# Substitutions in a nanobody directed at an arachnid SH3 domain-binding glutamic acid-rich protein

The target is an SH3 domain-binding glutamic acid-rich protein from an arachnid, and the sequence used may represent one domain of it. The site comprises a helical face, a neighbouring strand and adjoining loops. All structures and effects described here are computed, and none has been confirmed by experiment.

Target sequence: MTIKVYISGISGNHEIRKQQQRVLFILSSLKIDFEVIDITEMGKENEREFMRTQCKLHNKPNPLPPQVFNEDDYCGDYEDFESANEDDQLRPFLKLGSGKISHGGNGMCEDSKETNQILSNVETGESEALKA

Starting nanobody: QVQLQESGGGLVQAGGSLRLSCAASGSLSSNSLLGWYRQAPGKQREFVAISILDSSSYAGSVKGRFTISRDNAKNTVYLQMNSLEPEDTAVYYCNVQDDDDDYWGQGTQVTVSA

A model of the two together, with the target as the first chain:
């Protein structure tokens, strides 16, 4: 199970570069394995379109890197990632197995609900201001 | 301001190995995102490898053959390239992203003959 971070490796946008570095730094600091997918690389048109489609399905109509996935499962954008990290909910956000979650006895059902995922999906309205 | 200088390129036969070095003129922060990119004639510059802290990631075409590393005492980033193929022929560029700054070297030519 591998976290995938979609980036723009040759971006001229300062904020995107800073966000990408921050995501990768945090993942590395927490010893979470990841792979980078550079959507600006020649031959990565399908990966870029996959990212865009998945983001749009999760109410992110103008998705910008970085975008975070667990394999093919969308986790969220930079704001979602940072919010989850600040709330100590990064592992649920990344769908990396349950830590000790409040409904513990029935892990299969409770883990699959992932309350943090629901919160992440609901928290979509304010990211536009950070686009630039 | 950091200046980057690549070295170690050259001509090598397919199946061979090279190690590229990228010397930085200043101290590299521990949170710097280090990278190698390459550009073949008439093509866009493309991702090869990155490293941050003790993590790394590779383009699929080089995974398992190339290894990025760093030597903090020498302020140097390395790219070990094994099992080289003619398709690896390109100018290889070192990149360091550090907070608000993005630094590139001048590039070093790698040519892999069949």
């Amino acid at each position: 199970m591998t976290i995938k971070v979609y980036i723009s490796g040759i971006s001229g946008n300062h904020e995107i570069r800073k966000q990408q570095q921050r995501v990768l730094f945090i993942l590395s600091s927490l010893k979470i394995d990841f792979e980078v997918i550079d959507i600006t690389e020649m031959g990565k048109e399908n990966e870029r379109e996959f990212m865009r489609t998945q983001c749009k399905l999760h109410n992110k109509p103008n998705p910008l890197p970085p975008q975070v996935f667990n394999e093919d499962d969308y986790c969220g954008d930079y704001e979602d990632f940072e919010s989850a990290n600040e709330d100590d909910q990064l592992r649920p956000f990344l769908k990396l197995g349950s830590g000790k979650i409040s409904h513990g006895g029935n892990g299969m059902c409770e883990d699959s609900k992932e309350t943090n995922q629901i919160l992440s999906n609901v928290e979509t309205g304010e990211s536009e201001a950070l686009k630039a | 301001q950091v200046q980057l200088q690549e070295s170690g390129g050259g001509l090598v036969q397919a199946g061979g190995s090279l190690r590229l070095s990228c010397a930085a003129s200043g101290s590299l922060s521990s949170n710097s995102l280090l990278g190698w990119y390459r550009q073949a004639p008439g093509k866009q510059r493309e991702f090869v490898a990155i490293s941050i802290l003790d993590s790394s990631s590779y383009a699929g075409s080089v995974k398992g053959r190339f290894t990025i590393s760093r030597d903090n005492a020498k302020n140097t980033v390395y790219l070990q390239m094994n099992s080289l193929e003619p398709e690896d022929t390109a100018v290889y560029y070192c990149n360091v992203q550090d907070d608000d700054d993005d630094y590139w070297g001048q590039g070093t030519q790698v040519t892999v003959s069949a």

Residues are numbered sequentially along each chain, without an antibody numbering scheme. Each candidate derives from the working design, the best so far, and is compared with it.

## I to Y at position 52 and S to I at position 55

Predicted binding under this pair is severely impaired, and no reliable complex emerges. Both positions lie in CDR2. Binder I52 rests against target L24 and F25, while binder S55 hydrogen-bonds to target S28 and touches F34. Tyrosine may crowd the hydrophobic patch, and isoleucine lacks serine's hydroxyl, but their effects cannot be separated. The working design is unchanged.

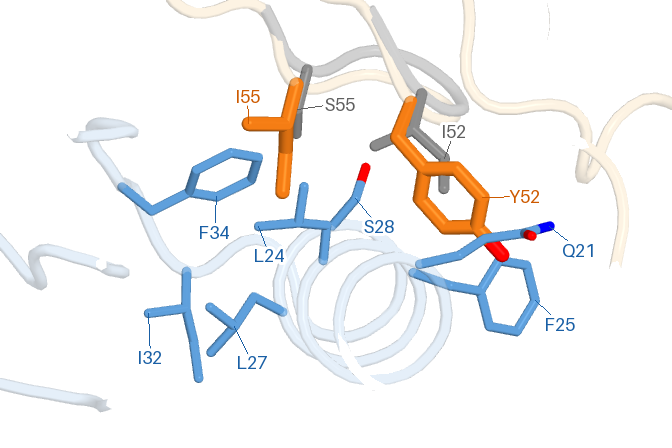
I to Y at position 52 and S to I at position 55 near target L24, F25, S28 and F34, with old side chains gray, new ones orange and target residues blue. Here and below, any dashes link polar atoms that lie close in one sampled model; the text follows the consensus of the predictions, so the two can differ.

## I to E at position 50 and D to L at position 100

After these substitutions, the binder is expected to bind far more loosely. Binder I50 in CDR2 lies against target V36, whereas D100 in CDR3 only grazes target H14, R17 and K18. The variant cannot be placed with certainty. A carboxylate on a hydrophobic surface is a plausible cause, although losing an acid near basic residues may contribute. Neither change is kept.

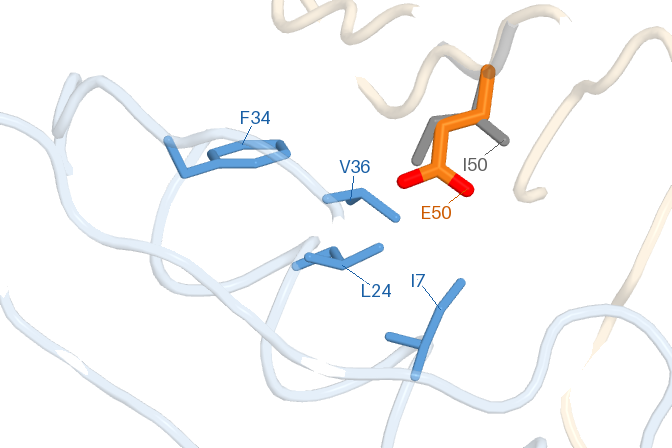
I to E at position 50, with target L24, F34 and V36.

## N to R at position 31, I to P at 52, S to I at 55 and Q to K at 97

This candidate is predicted to associate much less readily and is discarded. Its binding mode is unresolved. Proline could distort CDR2 where the backbone of binder I52 bonds to target S28, and the S55 hydroxyl is again removed. Arginine in CDR1 and lysine in CDR3 also add positive charge near a helix bearing target R17 and K18. Any of these could be responsible.

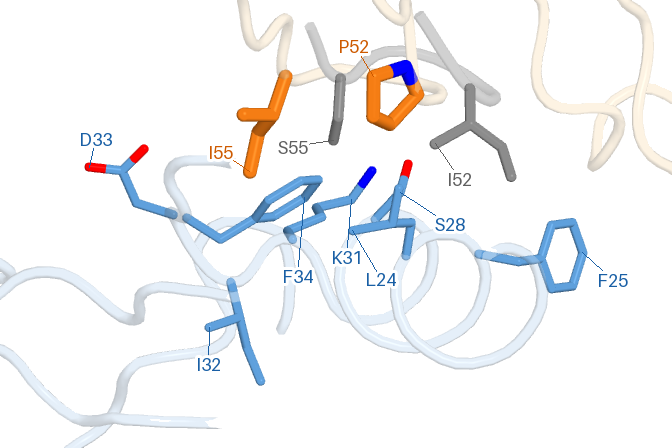
I to P at position 52 and S to I at position 55, with target L24, F25, S28 and F34.

## S to D at position 32 and S to M at position 55

With this pair, the modelled binder may well bind far less avidly, and it adopts no dependable orientation. Binder S32 in CDR1 makes only glancing contact with target Q21. Binder S55 is more closely engaged, so a long methionine unable to replace its bond to target S28 is the likelier cause, though the aspartate is not excluded. Both serines stay.

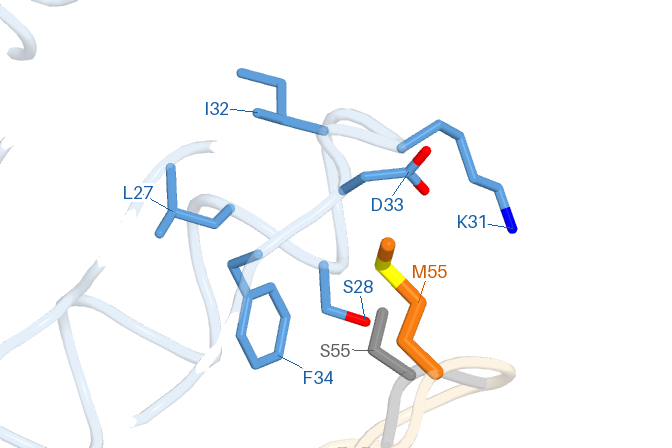
S to M at position 55, with target L27, S28 and F34.

## S to Y at position 55 and D to T at position 100

Binding under these substitutions is predicted to be greatly impaired, with no credible complex to inspect. Tyrosine retains a hydroxyl, but on a large ring that probably cannot reproduce serine's fit by target S28 and F34. Threonine simultaneously removes a charge from CDR3, leaving the cause uncertain. The pair is dropped.

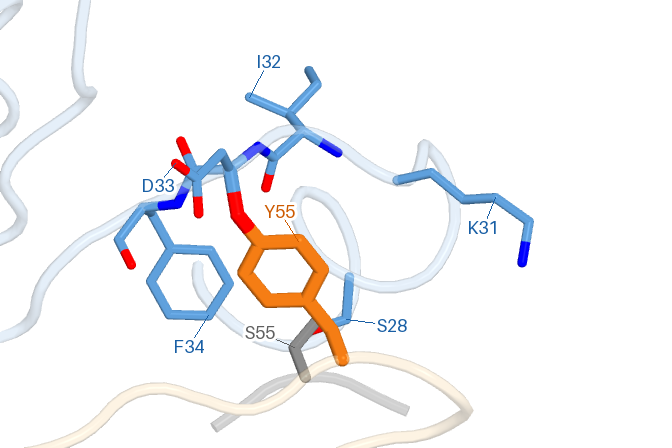
S to Y at position 55, with target S28, K31 and F34.

## N to G at position 31

After this substitution, the binder likely binds tighter, according to the prediction. Binder N31 in CDR1 touches target F25 and bonds to target Q21 through its backbone. Glycine gives up the former contact and preserves the latter, which needs no side chain. The contacts alone do not explain the gain, although the loop may settle more easily without asparagine. This becomes the working design.

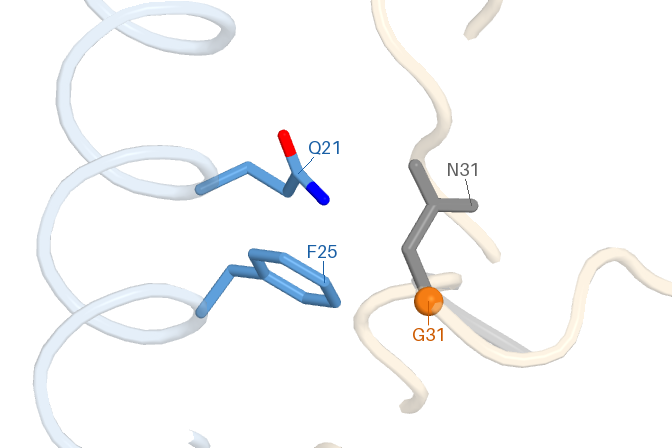
N to G at position 31, with target Q21 and F25.

## S to D at position 57

The variant is predicted to associate far less readily, and this lone substitution is enough to leave its placement uncertain. Binder S57 in CDR2 sits against target V36 and hydrogen-bonds to its backbone. Aspartate has no hydroxyl to donate such a bond and brings negative charge near target E35, so it probably suits this strand poorly. Serine is retained.

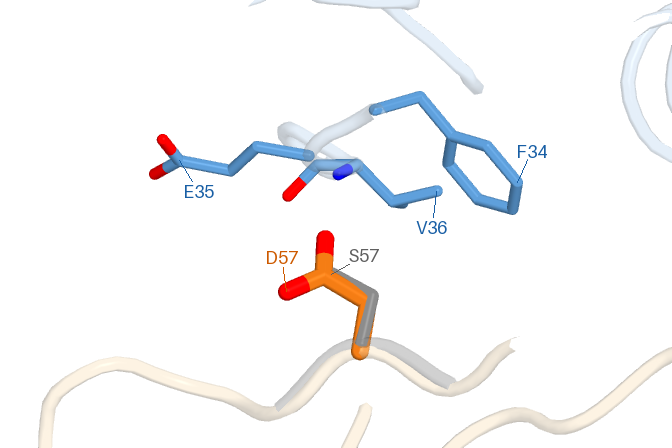
S to D at position 57, with target F34, E35 and V36.

## G to S at position 31, S to A at 32, D to E at 54 and D to N at 99

With these substitutions, the binder may well bind more avidly, the model suggests. Binder S31 keeps the backbone bond to target Q21 and regains contact with F25. Binder A32 merely brushes Q21, and E54 maintains the salt bridge to target K31.

In CDR3, the previously marginal position 99 now makes a backbone hydrogen bond to target Q21. The unchanged binder Q97 also gains a bond to target R17 and contact with Q21. Closer engagement of the helix plausibly explains the improvement, but no single substitution can be credited. All four enter the working design.

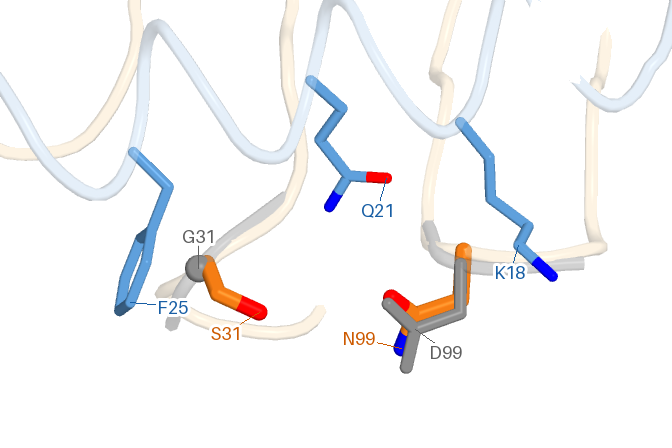
G to S at position 31 and D to N at position 99, with target K18, Q21 and F25.

## I to N at position 52 and N to V at position 95

Predicted binding under this pair is sharply impaired, and no trustworthy arrangement is found. Asparagine puts a polar amide against target L24 and F25, while valine removes the side chain through which binder N95 in CDR3 bonds to target R17. Each exchange appears mismatched to its surroundings, and neither is adopted.

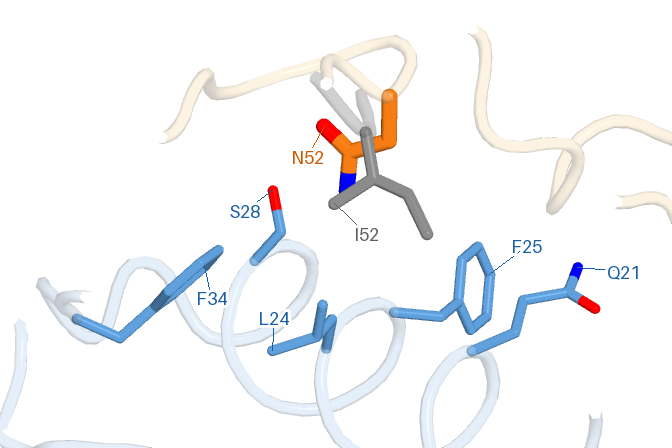
I to N at position 52, with target L24, F25 and S28.

## L to I at position 28 and D to G at position 102

After these substitutions, the binder is expected to bind tighter. Binder position 28 in CDR1 has no persistent target contact before or after. In CDR3, glycine forfeits the salt bridge from D102 to target R17, and framework Y37 also loses its bond to the backbone of target G9. These losses do not explain the gain, which might instead reflect loop conformation. Both substitutions join the working design.

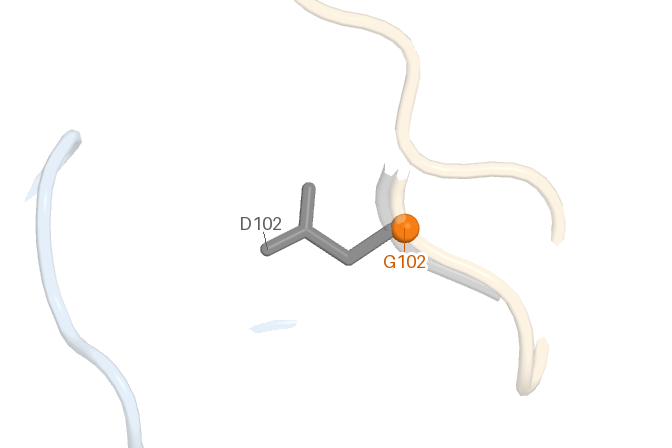
D to G at position 102, with no target residue near enough to be drawn.

## S to P at position 30, S to P at 31, I to F at 50 and S to A at 55

This variant is predicted to associate much less readily and is set aside. No convincing complex forms. Consecutive prolines could reshape CDR1 where binder S31 bonds to target Q21, and phenylalanine may be too bulky against target V36. Alanine is small but cannot supply the S55 hydroxyl. Their individual costs remain unknown.

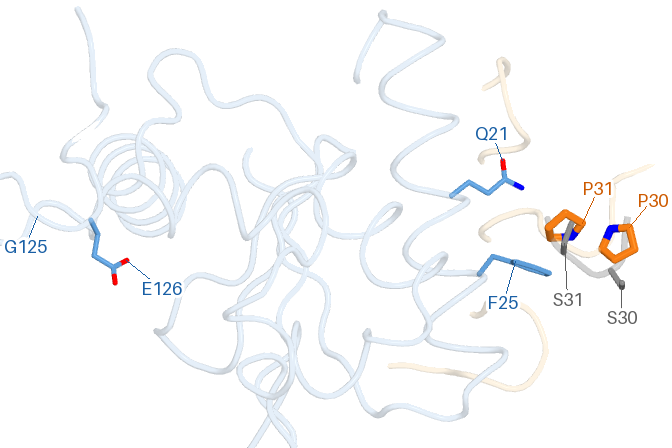
S to P at positions 30 and 31, with target Q21 and F25.

## S to G at position 57 and N to D at position 99

With this pair, the modelled binder may well bind less avidly. Binder G57 loses both the hydrogen bond and the close contact with target V36, whereas D99 preserves the backbone bond to target Q21. The contacts therefore point to position 57, in agreement with the earlier aspartate result, although the added charge at 99 may also matter. The working design stands.

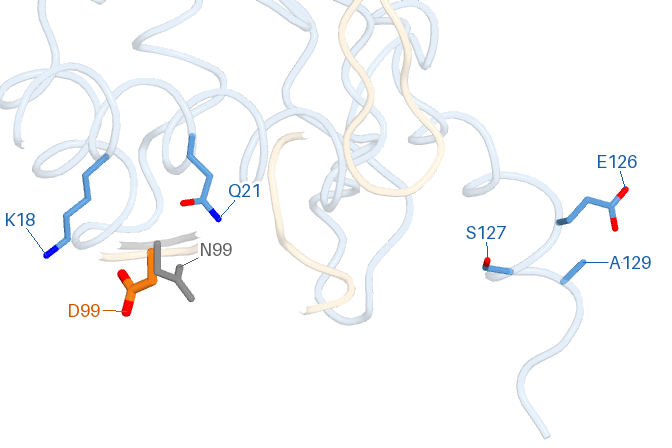
N to D at position 99, with target K18 and Q21.

## L to A at position 53, S to F at 55, D to S at 98 and D to L at 100

Binding under this combination is predicted to be heavily impaired, with no well-defined complex. Alanine removes most of binder L53, which covers target F25, S28 and S29, and phenylalanine replaces the small, polar S55. Binder D98 is peripheral, but D100 by now forms a salt bridge with target K18 that leucine cannot make. The loss may be cumulative, and nothing is carried forward.

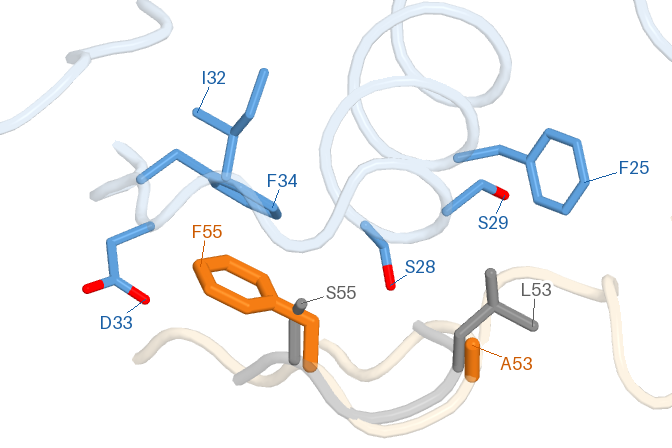
L to A at position 53 and S to F at position 55, with target F25, S28, S29 and F34.

## E to D at position 54

After this reversion, the binder is expected to bind about as before. Both acids form a salt bridge from CDR2 to target K31, and aspartate adds a hydrogen bond to target S28 without evident benefit. Side-chain length thus appears to matter little between these two. The working design keeps glutamate.

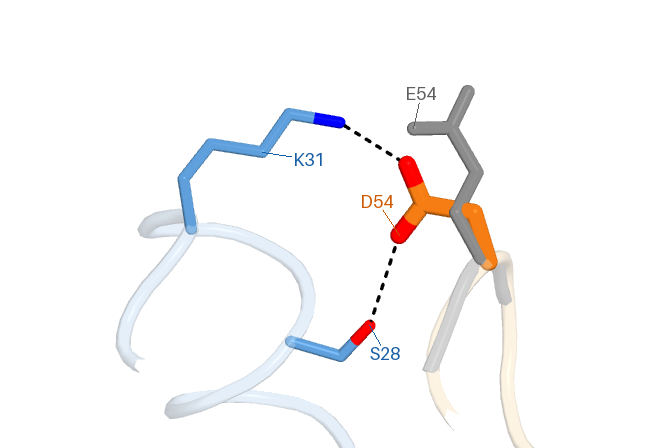
E to D at position 54, with target S28 and K31.

## S to F at position 31, A to T at 32, L to Q at 33 and Q to W at 97

The candidate is predicted to associate far less readily and is not adopted. Its position on the target is indeterminate. Binder L33 in CDR1 lies against target Q21 and L24, where glutamine would weaken hydrophobic contact. Tryptophan probably disrupts the bond from binder Q97 to target R17, and larger residues at 31 and 32 may crowd target Q21. These explanations cannot be distinguished.

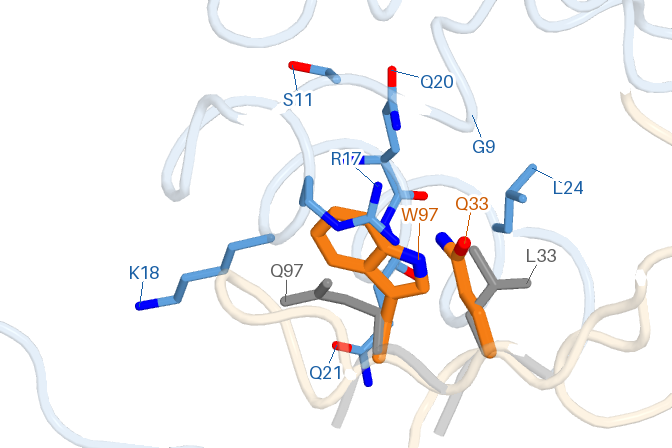
Q to W at position 97 and L to Q at position 33, with target R17, Q21 and L24.

## The resulting design and the target's preferences

The best design is the one obtained with L to I at position 28 and D to G at position 102. It also carries S31, A32, E54 and N99, and is predicted to bind far better than the starting nanobody.

Final sequence: QVQLQESGGGLVQAGGSLRLSCAASGSISSSALLGWYRQAPGKQREFVAISILESSSYAGSVKGRFTISRDNAKNTVYLQMNSLEPEDTAVYYCNVQDNDDGYWGQGTQVTVSA

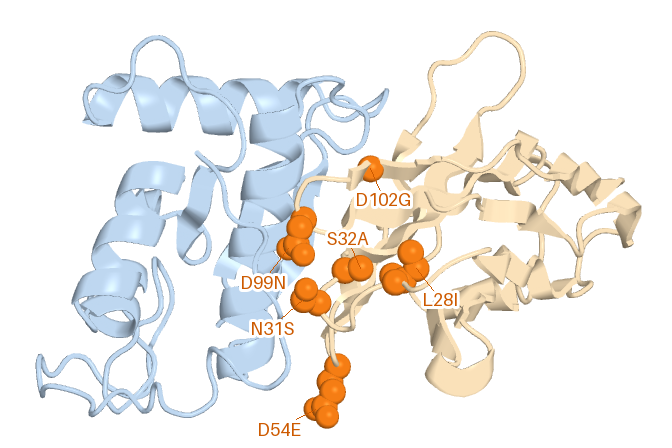
The final complex, with the target pale blue, the binder pale orange and side chains differing from the start as orange spheres.

The predictions favor aliphatic side chains at binder positions 33, 50, 52 and 53, covering target L24, F25 and V36. Beside them, they favor serine at 57 for the backbone of target V36, serine at 55 for target S28, and either acid at 54 for target K31. Every candidate replacing S55 fares badly, although each also carries other substitutions.

Along the helix, the favored arrangement has a small residue at binder position 31, with its backbone and that of 99 bonding to target Q21. Binder N95 and Q97 offer amides to target R17, and D100 pairs with target K18, whereas the salt bridge from position 102 appears dispensable. Framework Y37, R45, F47 and W104 extend the interface over target I10 and the strand.

The clearest feature to avoid is aspartate at binder position 57. With less certainty, because they appear only in combinations, the predictions also disfavor bulk at 55, polar or aromatic replacements at 50 and 52, and proline where the binder's backbone bonds to the target.